Nanobody design against a polyketide synthase thioesterase domain

The target is an Actinomycetes protein containing a polyketide synthase thioesterase domain.

Target sequence: MNEPPAGPDVCVCFPAAGGGGATLALLRDIAARRGMTVLALSNAESVADFDSGRWKDRAVQEVRRAVADTSGRRVVLAGHSMGGLSAICLHAALGTRMSVPTGVLVINTPCPDSSGRIPTMSQLPDREIAQVLAHDGFPPELLDDEDMLAEIAHGLRRDAVVADRLAEVIGSADHLDRLHVLSGRDDRFIPPERCAAWRHRVSEEFHLTITPGRHALDATHTAAVERALDGLLAATPYREAAA

Starting nanobody: QVQLQESGGGLVQAGGSLRLSCAASGNISRIKVMGWYRQAPGKERELVASISSRGITNYADSVKGRFTISRDNAKNTVYLQMNSLKPEDTAVYYCAAADYWLSGDAIEYPGAWRYWGQGTQVTVSS

Predicted starting complex, target first:
Amino acid sequence: MNEPPAGPDVCVCFPAAGGGGATLALLRDIAARRGMTVLALSNAESVADFDSGRWKDRAVQEVRRAVADTSGRRVVLAGHSMGGLSAICLHAALGTRMSVPTGVLVINTPCPDSSGRIPTMSQLPDREIAQVLAHDGFPPELLDDEDMLAEIAHGLRRDAVVADRLAEVIGSADHLDRLHVLSGRDDRFIPPERCAAWRHRVSEEFHLTITPGRHALDATHTAAVERALDGLLAATPYREAAA
Amino acid sequence: QVQLQESGGGLVQAGGSLRLSCAASGNISRIKVMGWYRQAPGKERELVASISSRGITNYADSVKGRFTISRDNAKNTVYLQMNSLKPEDTAVYYCAAADYWLSGDAIEYPGAWRYWGQGTQVTVSS
Repeated sequence: MNEPPAGPDVCVCFPAAGGGGATLALLRDIAARRGMTVLALSNAESVADFDSGRWKDRAVQEVRRAVADTSGRRVVLAGHSMGGLSAICLHAALGTRMSVPTGVLVINTPCPDSSGRIPTMSQLPDREIAQVLAHDGFPPELLDDEDMLAEIAHGLRRDAVVADRLAEVIGSADHLDRLHVLSGRDDRFIPPERCAAWRHRVSEEFHLTITPGRHALDATHTAAVERALDGLLAATPYREAAA
Repeated sequence: QVQLQESGGGLVQAGGSLRLSCAASGNISRIKVMGWYRQAPGKERELVASISSRGITNYADSVKGRFTISRDNAKNTVYLQMNSLKPEDTAVYYCAAADYWLSGDAIEYPGAWRYWGQGTQVTVSS
């Protein structure tokens, strides 16, 4: 009666702007080794996709399908950079639409300031975007090709406009009950102080880890991500049985 | 809300010892980590030592083997025993606390901590 039904917990993963195959691969592998069902979901495609509620409806339905109406499961949401903002927004939607216990892990995700703003690429010229990418180890041959850089930068700006909107919404929302934050010490785009600011938006359980690493999430972050996910699972209890 | 009150600072000759105390009051049951920082004139605050609610300690390299952090849960007080003091240990010492977990390098960032004491002066004369 007090044990949850059989079935794995669910990990929902959201990528950074422009991409996230390698980022999602790391998160997927770590979660799969823990026996979790892994959902790799997309960020909203546009501000209209987000503001209309269509992205939220799709994401909630994917979670419903993965939980398969089994009580006692947990859902953890993990996101890299802008994907962390998506995870927070989905967490809020799950709180109003489902009774599933949820926890959130954000990795190199900026906390909105008092005006609801974050550091953003949405208005950066191609050259400045290239500088950010080069610092993160992006292949220089792709950055040196002007047409390729323009294509990469266009995609990143499109995603950054969505991230700016998510930050604005989160900046005006209620506090989270729990949040685990992982910040790369050497992240020049989203400095650790900006990630530490999440402590002001969490009411019950907050955890901040700062570890060596840049903005791009790679194999050097594996141990820190594993510990953060394990800590989040330990802090996300199964729903109590009725007395 | 947590209040931190330091005591035990003062003037001591090089080679001497001091014991700093930090008494915590208020909503202290949720405190996950406490620590000592110091700030010498013209310098940034730096971590000296930390202790978690589970007893895990960390020390700055410059004080390892000389300083010991400890916690008395019955008195809700954290201590910094400072032995073999050197003139370069001269600083204002601040107690800090957080009611959330700080892991990895996070303990070294002053902006990551929520609660701070007023500071107590330690002066080590040669």

The site comprises the target's Glu205–Thr211 strand, nearby helical residues including Pro192 and Arg199, and loop residues including Arg185 and Glu204. The nanobody's CDR3 loop pairs with that strand through backbone hydrogen bonds. Numbering is sequential along each chain, rather than following an antibody scheme.

All structures and binding effects here are computed, not measured. Replacements are always in the binder and, unless noted, in CDR3. Each candidate is built on and compared with the baseline, the best design so far.

1. What does p.Leu102Tyr + p.Tyr109Phe + p.Arg114Gly do? Leu102 rests against target Leu208, Tyr109 lies on target Pro192 and Ile210, and Arg114 hydrogen-bonds to the target backbone at Arg199. Result: Predicted binding is much weaker, with no reliable placement on the target. Glycine cannot supply the arginine's side-chain bond, but the three effects cannot be separated.

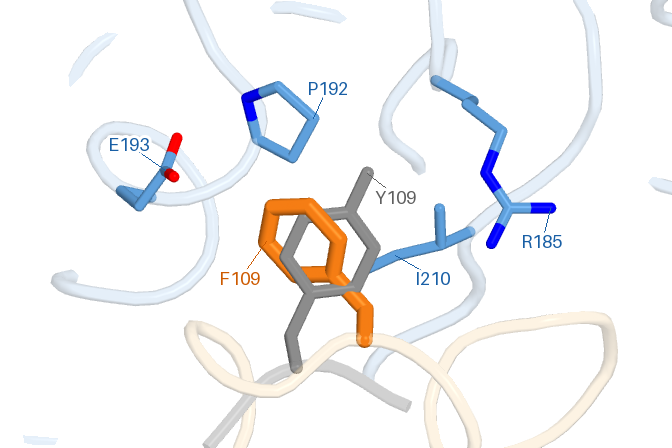
Binder p.Tyr109Phe beside target Arg185, Pro192, Glu193 and Ile210, with the old side chain gray, the new one orange and target residues blue. Here and below, any dashes link polar atoms that lie close in one sampled model; the text counts only contacts that most of the models share.

2. How does p.Gly104Leu fare? Gly104 only grazes target Ile210. Result: A large predicted loss follows, and the binding mode becomes uncertain. This position lies between residues bonded to the target strand, so it may need glycine's small size or backbone freedom.

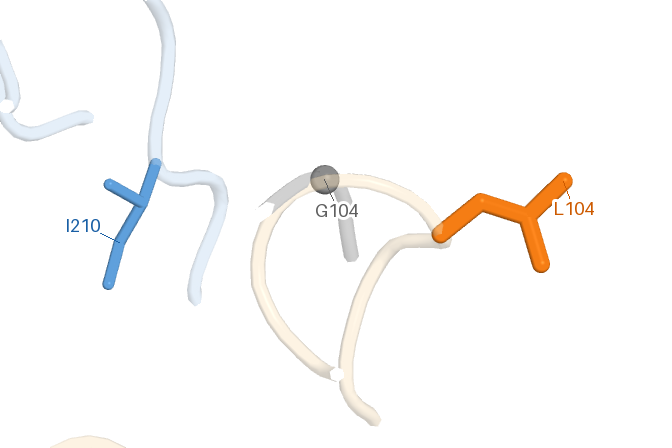
Binder p.Gly104Leu near target Ile210.

3. What happens with p.Leu102Pro + p.Ser103Gly + p.Tyr109Asn? Leu102 contacts target Leu208, and Tyr109 covers target Pro192 and Ile210. Ser103 touches target Thr209 and pairs its backbone with Leu208 and Ile210. Result: This candidate is expected to be a far weaker binder and has no dependable pose. Proline and glycine both tend to destabilize strands, a plausible cause, though the lost aromatic ring could also matter.

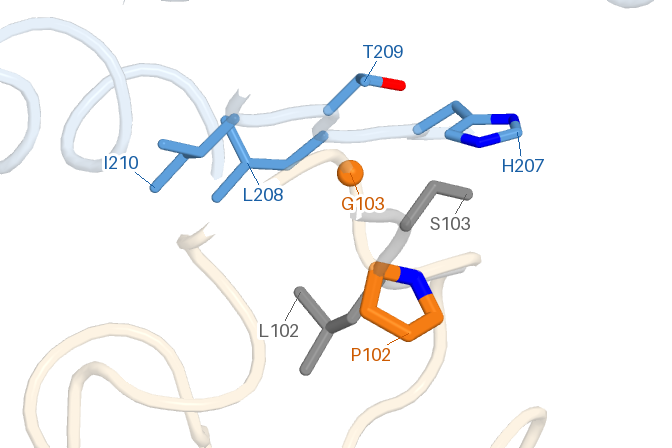
Binder p.Ser103Gly and p.Leu102Pro, overlaid on the baseline's pose, beside target His207 through Ile210.

4. What about p.Leu102Phe alone? The existing leucine makes a hydrophobic contact with target Leu208. Result: Predicted affinity decreases sharply, and no convincing complex emerges. Phenylalanine is also hydrophobic, so its larger, flat ring is the likely problem.

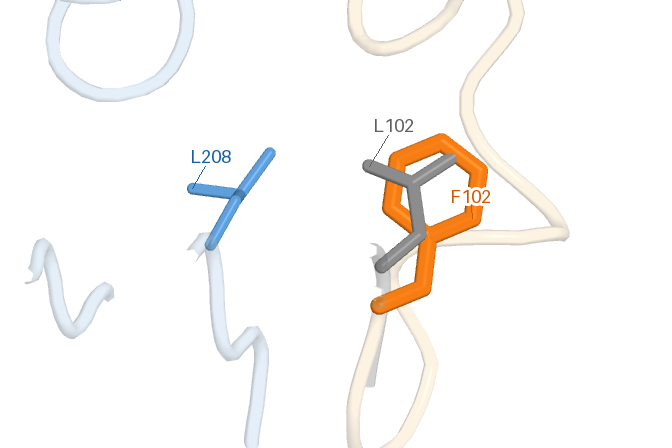
Binder p.Leu102Phe next to target Leu208.

5. How does p.Leu102Ala compare? It shortens the side chain that meets target Leu208. Result: The candidate is far inferior by the score, with its position on the target unresolved. A methyl group probably leaves empty the space that leucine fills.

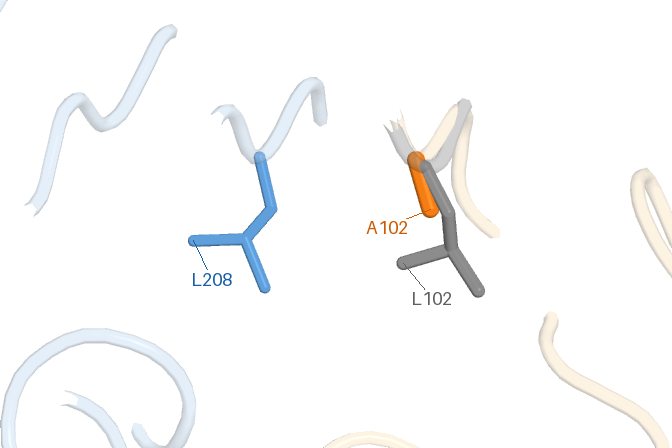
Binder p.Leu102Ala next to target Leu208.

6. What does p.Leu102Ile bring? The leucine against target Leu208 becomes its isomer. Result: Predicted binding is weaker. The complex holds, but Ile102 only brushes Leu208. Isoleucine branches closer to the backbone, which suggests that shape matters here as well as size.

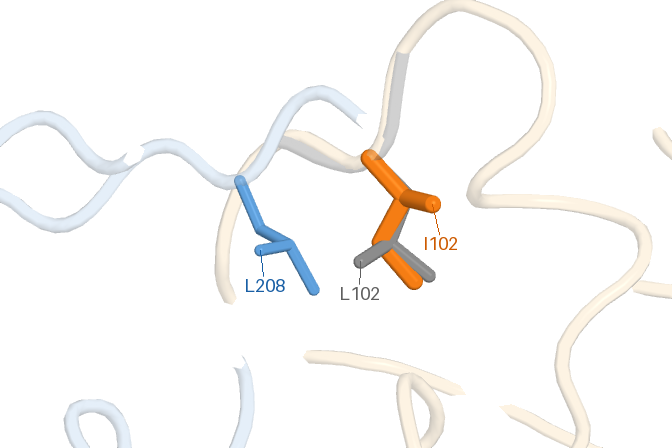
Binder p.Leu102Ile next to target Leu208.

7. What follows from p.Tyr100Asp + p.Ser103Lys + p.Tyr109Phe? Tyr100 leans on target Arg199 and Phe206, Ser103 pairs with the target strand, and Tyr109 meets target Pro192 and Ile210. Result: Predicted affinity decreases. Asp100 forms a salt bridge with Arg199 and still touches Phe206, Lys103 keeps the serine's contacts, and Phe109 adds target Glu193 to its neighbors. Binder Arg114, however, loses its bond to the Arg199 backbone. The new charge pair may not repay that loss and the missing ring at 100, but no replacement is isolated.

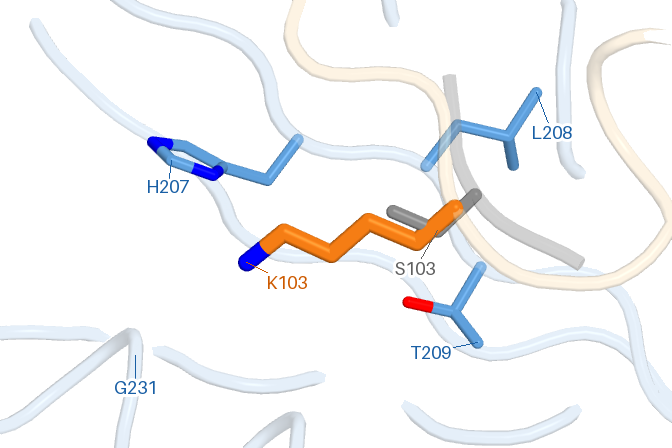
Binder p.Ser103Lys with target His207, Leu208, Thr209 and Gly231.

8. How does p.Tyr100Lys + p.Leu102Gln + p.Ser103Glu perform? The original residues contact target Arg199 and Phe206, Leu208, and the Leu208–Ile210 stretch, respectively. Result: The predicted loss is large, and no trustworthy pose remains. Lysine could repel Arg199, and polar glutamine seems a poor partner for Leu208, although their shares are unknown.

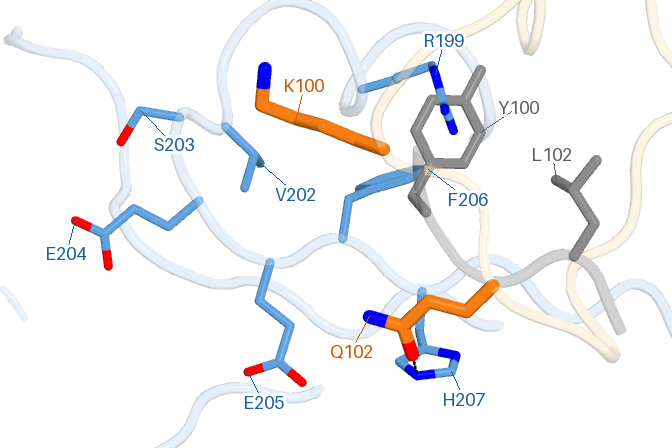
Binder p.Tyr100Lys and p.Leu102Gln with target Arg199 and Val202 through His207.

9. What comes of p.Ser103Tyr + p.Gly111Leu + p.Ala112Leu? Ser103 pairs with the target strand, Gly111 hydrogen-bonds through its backbone to target Arg199, and Ala112 lightly touches target Arg199 and Leu208. Result: Predicted affinity increases, and this becomes the baseline. Tyr103 keeps the serine's contacts while also lying against target His207 and hydrogen-bonding to it. Leu112 settles onto Arg199 and Leu208, whereas Leu111 loses the glycine's bond and merely skims Arg199. Binder Arg30, in CDR1, and Arg114 lose their bonds to the target backbone at Glu204 and Arg199. The added packing probably outweighs these losses, though credit belongs to the set.

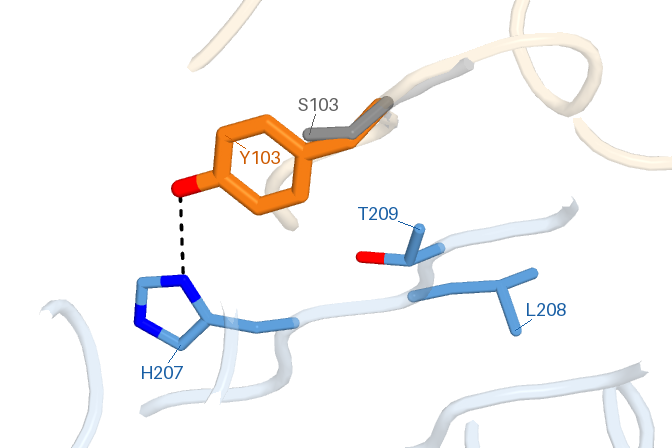
Binder p.Ser103Tyr beside target His207, Leu208 and Thr209.

10. What is the effect of p.Tyr100Thr + p.Leu102Met + p.Leu112Arg? Tyr100 now hydrogen-bonds to target Arg199 as well as resting on it and Phe206. Leu102 and Leu112 both contact target Leu208, and Leu112 also meets Arg199. Result: A much weaker binder is expected, with no settled placement. Removing the ring, reshaping position 102 and putting positive charge beside Arg199 could each contribute.

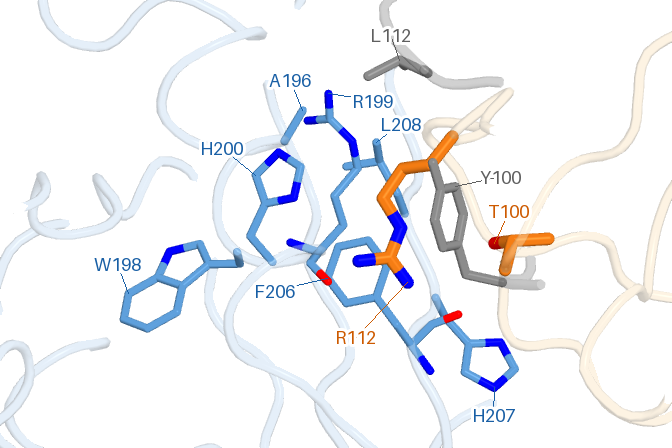
Binder p.Leu112Arg and p.Tyr100Thr, overlaid on the baseline's pose, with target residues including Ala196, Arg199, Phe206 and Leu208.

11. Where does p.Leu111Phe lead? Leu111 has only a glancing contact with target Arg199. Result: This is a predicted gain, and the replacement joins the baseline. Phe111 lies across target Glu193, Ala196 and Arg199. Its broad ring likely covers helical surface that leucine leaves exposed.

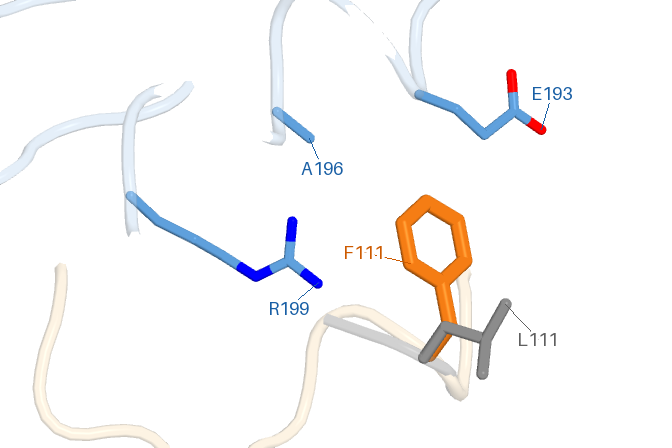
Binder p.Leu111Phe with target Glu193, Ala196 and Arg199.

12. Does p.Met34Thr matter? Met34, in CDR1, has no consistent contact with the target. Result: Predicted binding is essentially unchanged, so the baseline keeps methionine. Thr34 also stays off the interface, which probably explains the tie. Binder Arg30 loses a bond it has in the baseline, to the backbone of target Ser203, at no evident cost.

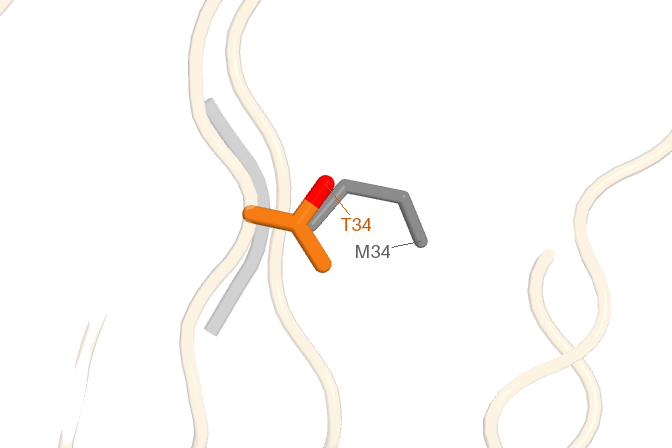
Binder p.Met34Thr, with no target residue near enough to draw.

13. How does p.Tyr103Val turn out? Tyr103 hydrogen-bonds to target His207, rests on His207 and Thr209, and pairs with the strand backbone. Result: It is inferior by the score. Val103 retains the pairing and the Thr209 contact but no longer reaches His207. This suggests that the tyrosine side chain adds something beyond the backbone bonds.

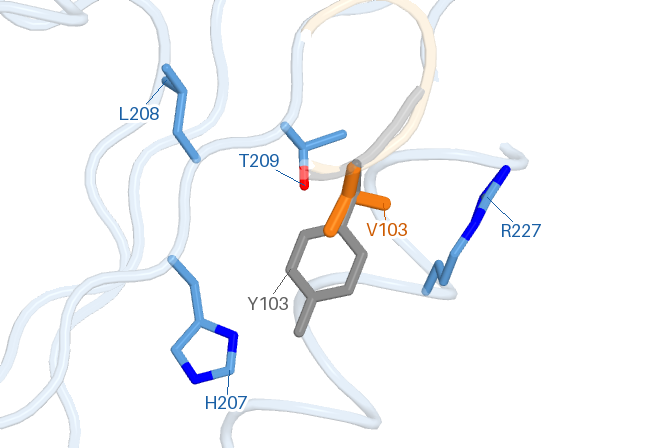
Binder p.Tyr103Val with target His207, Leu208, Thr209 and Arg227.

14. What does p.Leu112Trp do? Leu112 sits against target Arg199 and Leu208. Result: Predicted affinity decreases greatly, and the nanobody cannot be placed reliably. Tryptophan is probably too bulky for a space that accepts alanine or leucine.

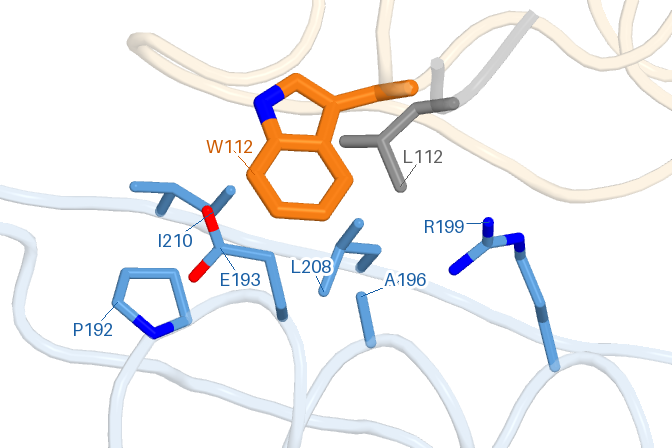
Binder p.Leu112Trp among target residues including Ala196, Arg199, Leu208 and Ile210.

The best design overall is candidate 11, which carries p.Ser103Tyr + p.Gly111Phe + p.Ala112Leu relative to the start. It is expected to be a far stronger binder than the starting nanobody, and its interface is modelled with confidence.

Final sequence: QVQLQESGGGLVQAGGSLRLSCAASGNISRIKVMGWYRQAPGKERELVASISSRGITNYADSVKGRFTISRDNAKNTVYLQMNSLKPEDTAVYYCAAADYWLYGDAIEYPFLWRYWGQGTQVTVSS

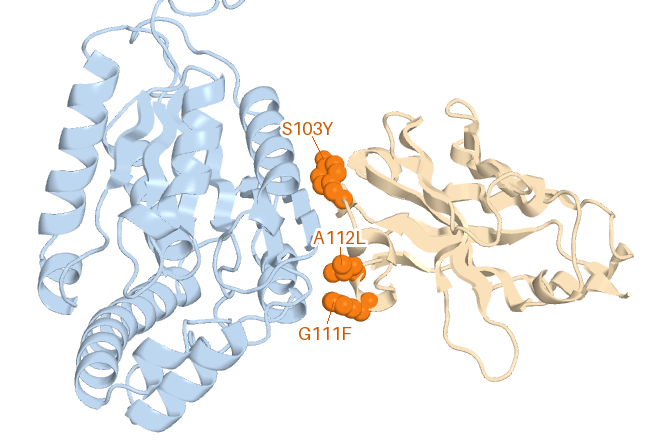
The final complex, with the target pale blue, the binder pale orange and side chains that differ from the start as orange spheres.

What does this target want from a binder? The predictions favor a CDR3 whose backbone, at Trp101, Tyr103 and Asp105, pairs with target Phe206, Leu208 and Ile210. Around that pairing they favor leucines at 102 and 112 against target Leu208, tyrosine at 103 reaching target His207, and phenylalanine at 111 over the target helix.

The final model also has binder Tyr100 on target Arg199 and Phe206, and binder Ala106 and Tyr109 on target Ile210. Salt bridges link binder Asp105 to target Arg185 and binder Arg30 to target Glu204. None of these binder residues is tested alone.

The predictions argue against enlarging, shrinking or rebranching Leu102, and against leucine at 104, valine at 103 and tryptophan at 112. Added hydrophobic bulk appears to help only where the target has room for it.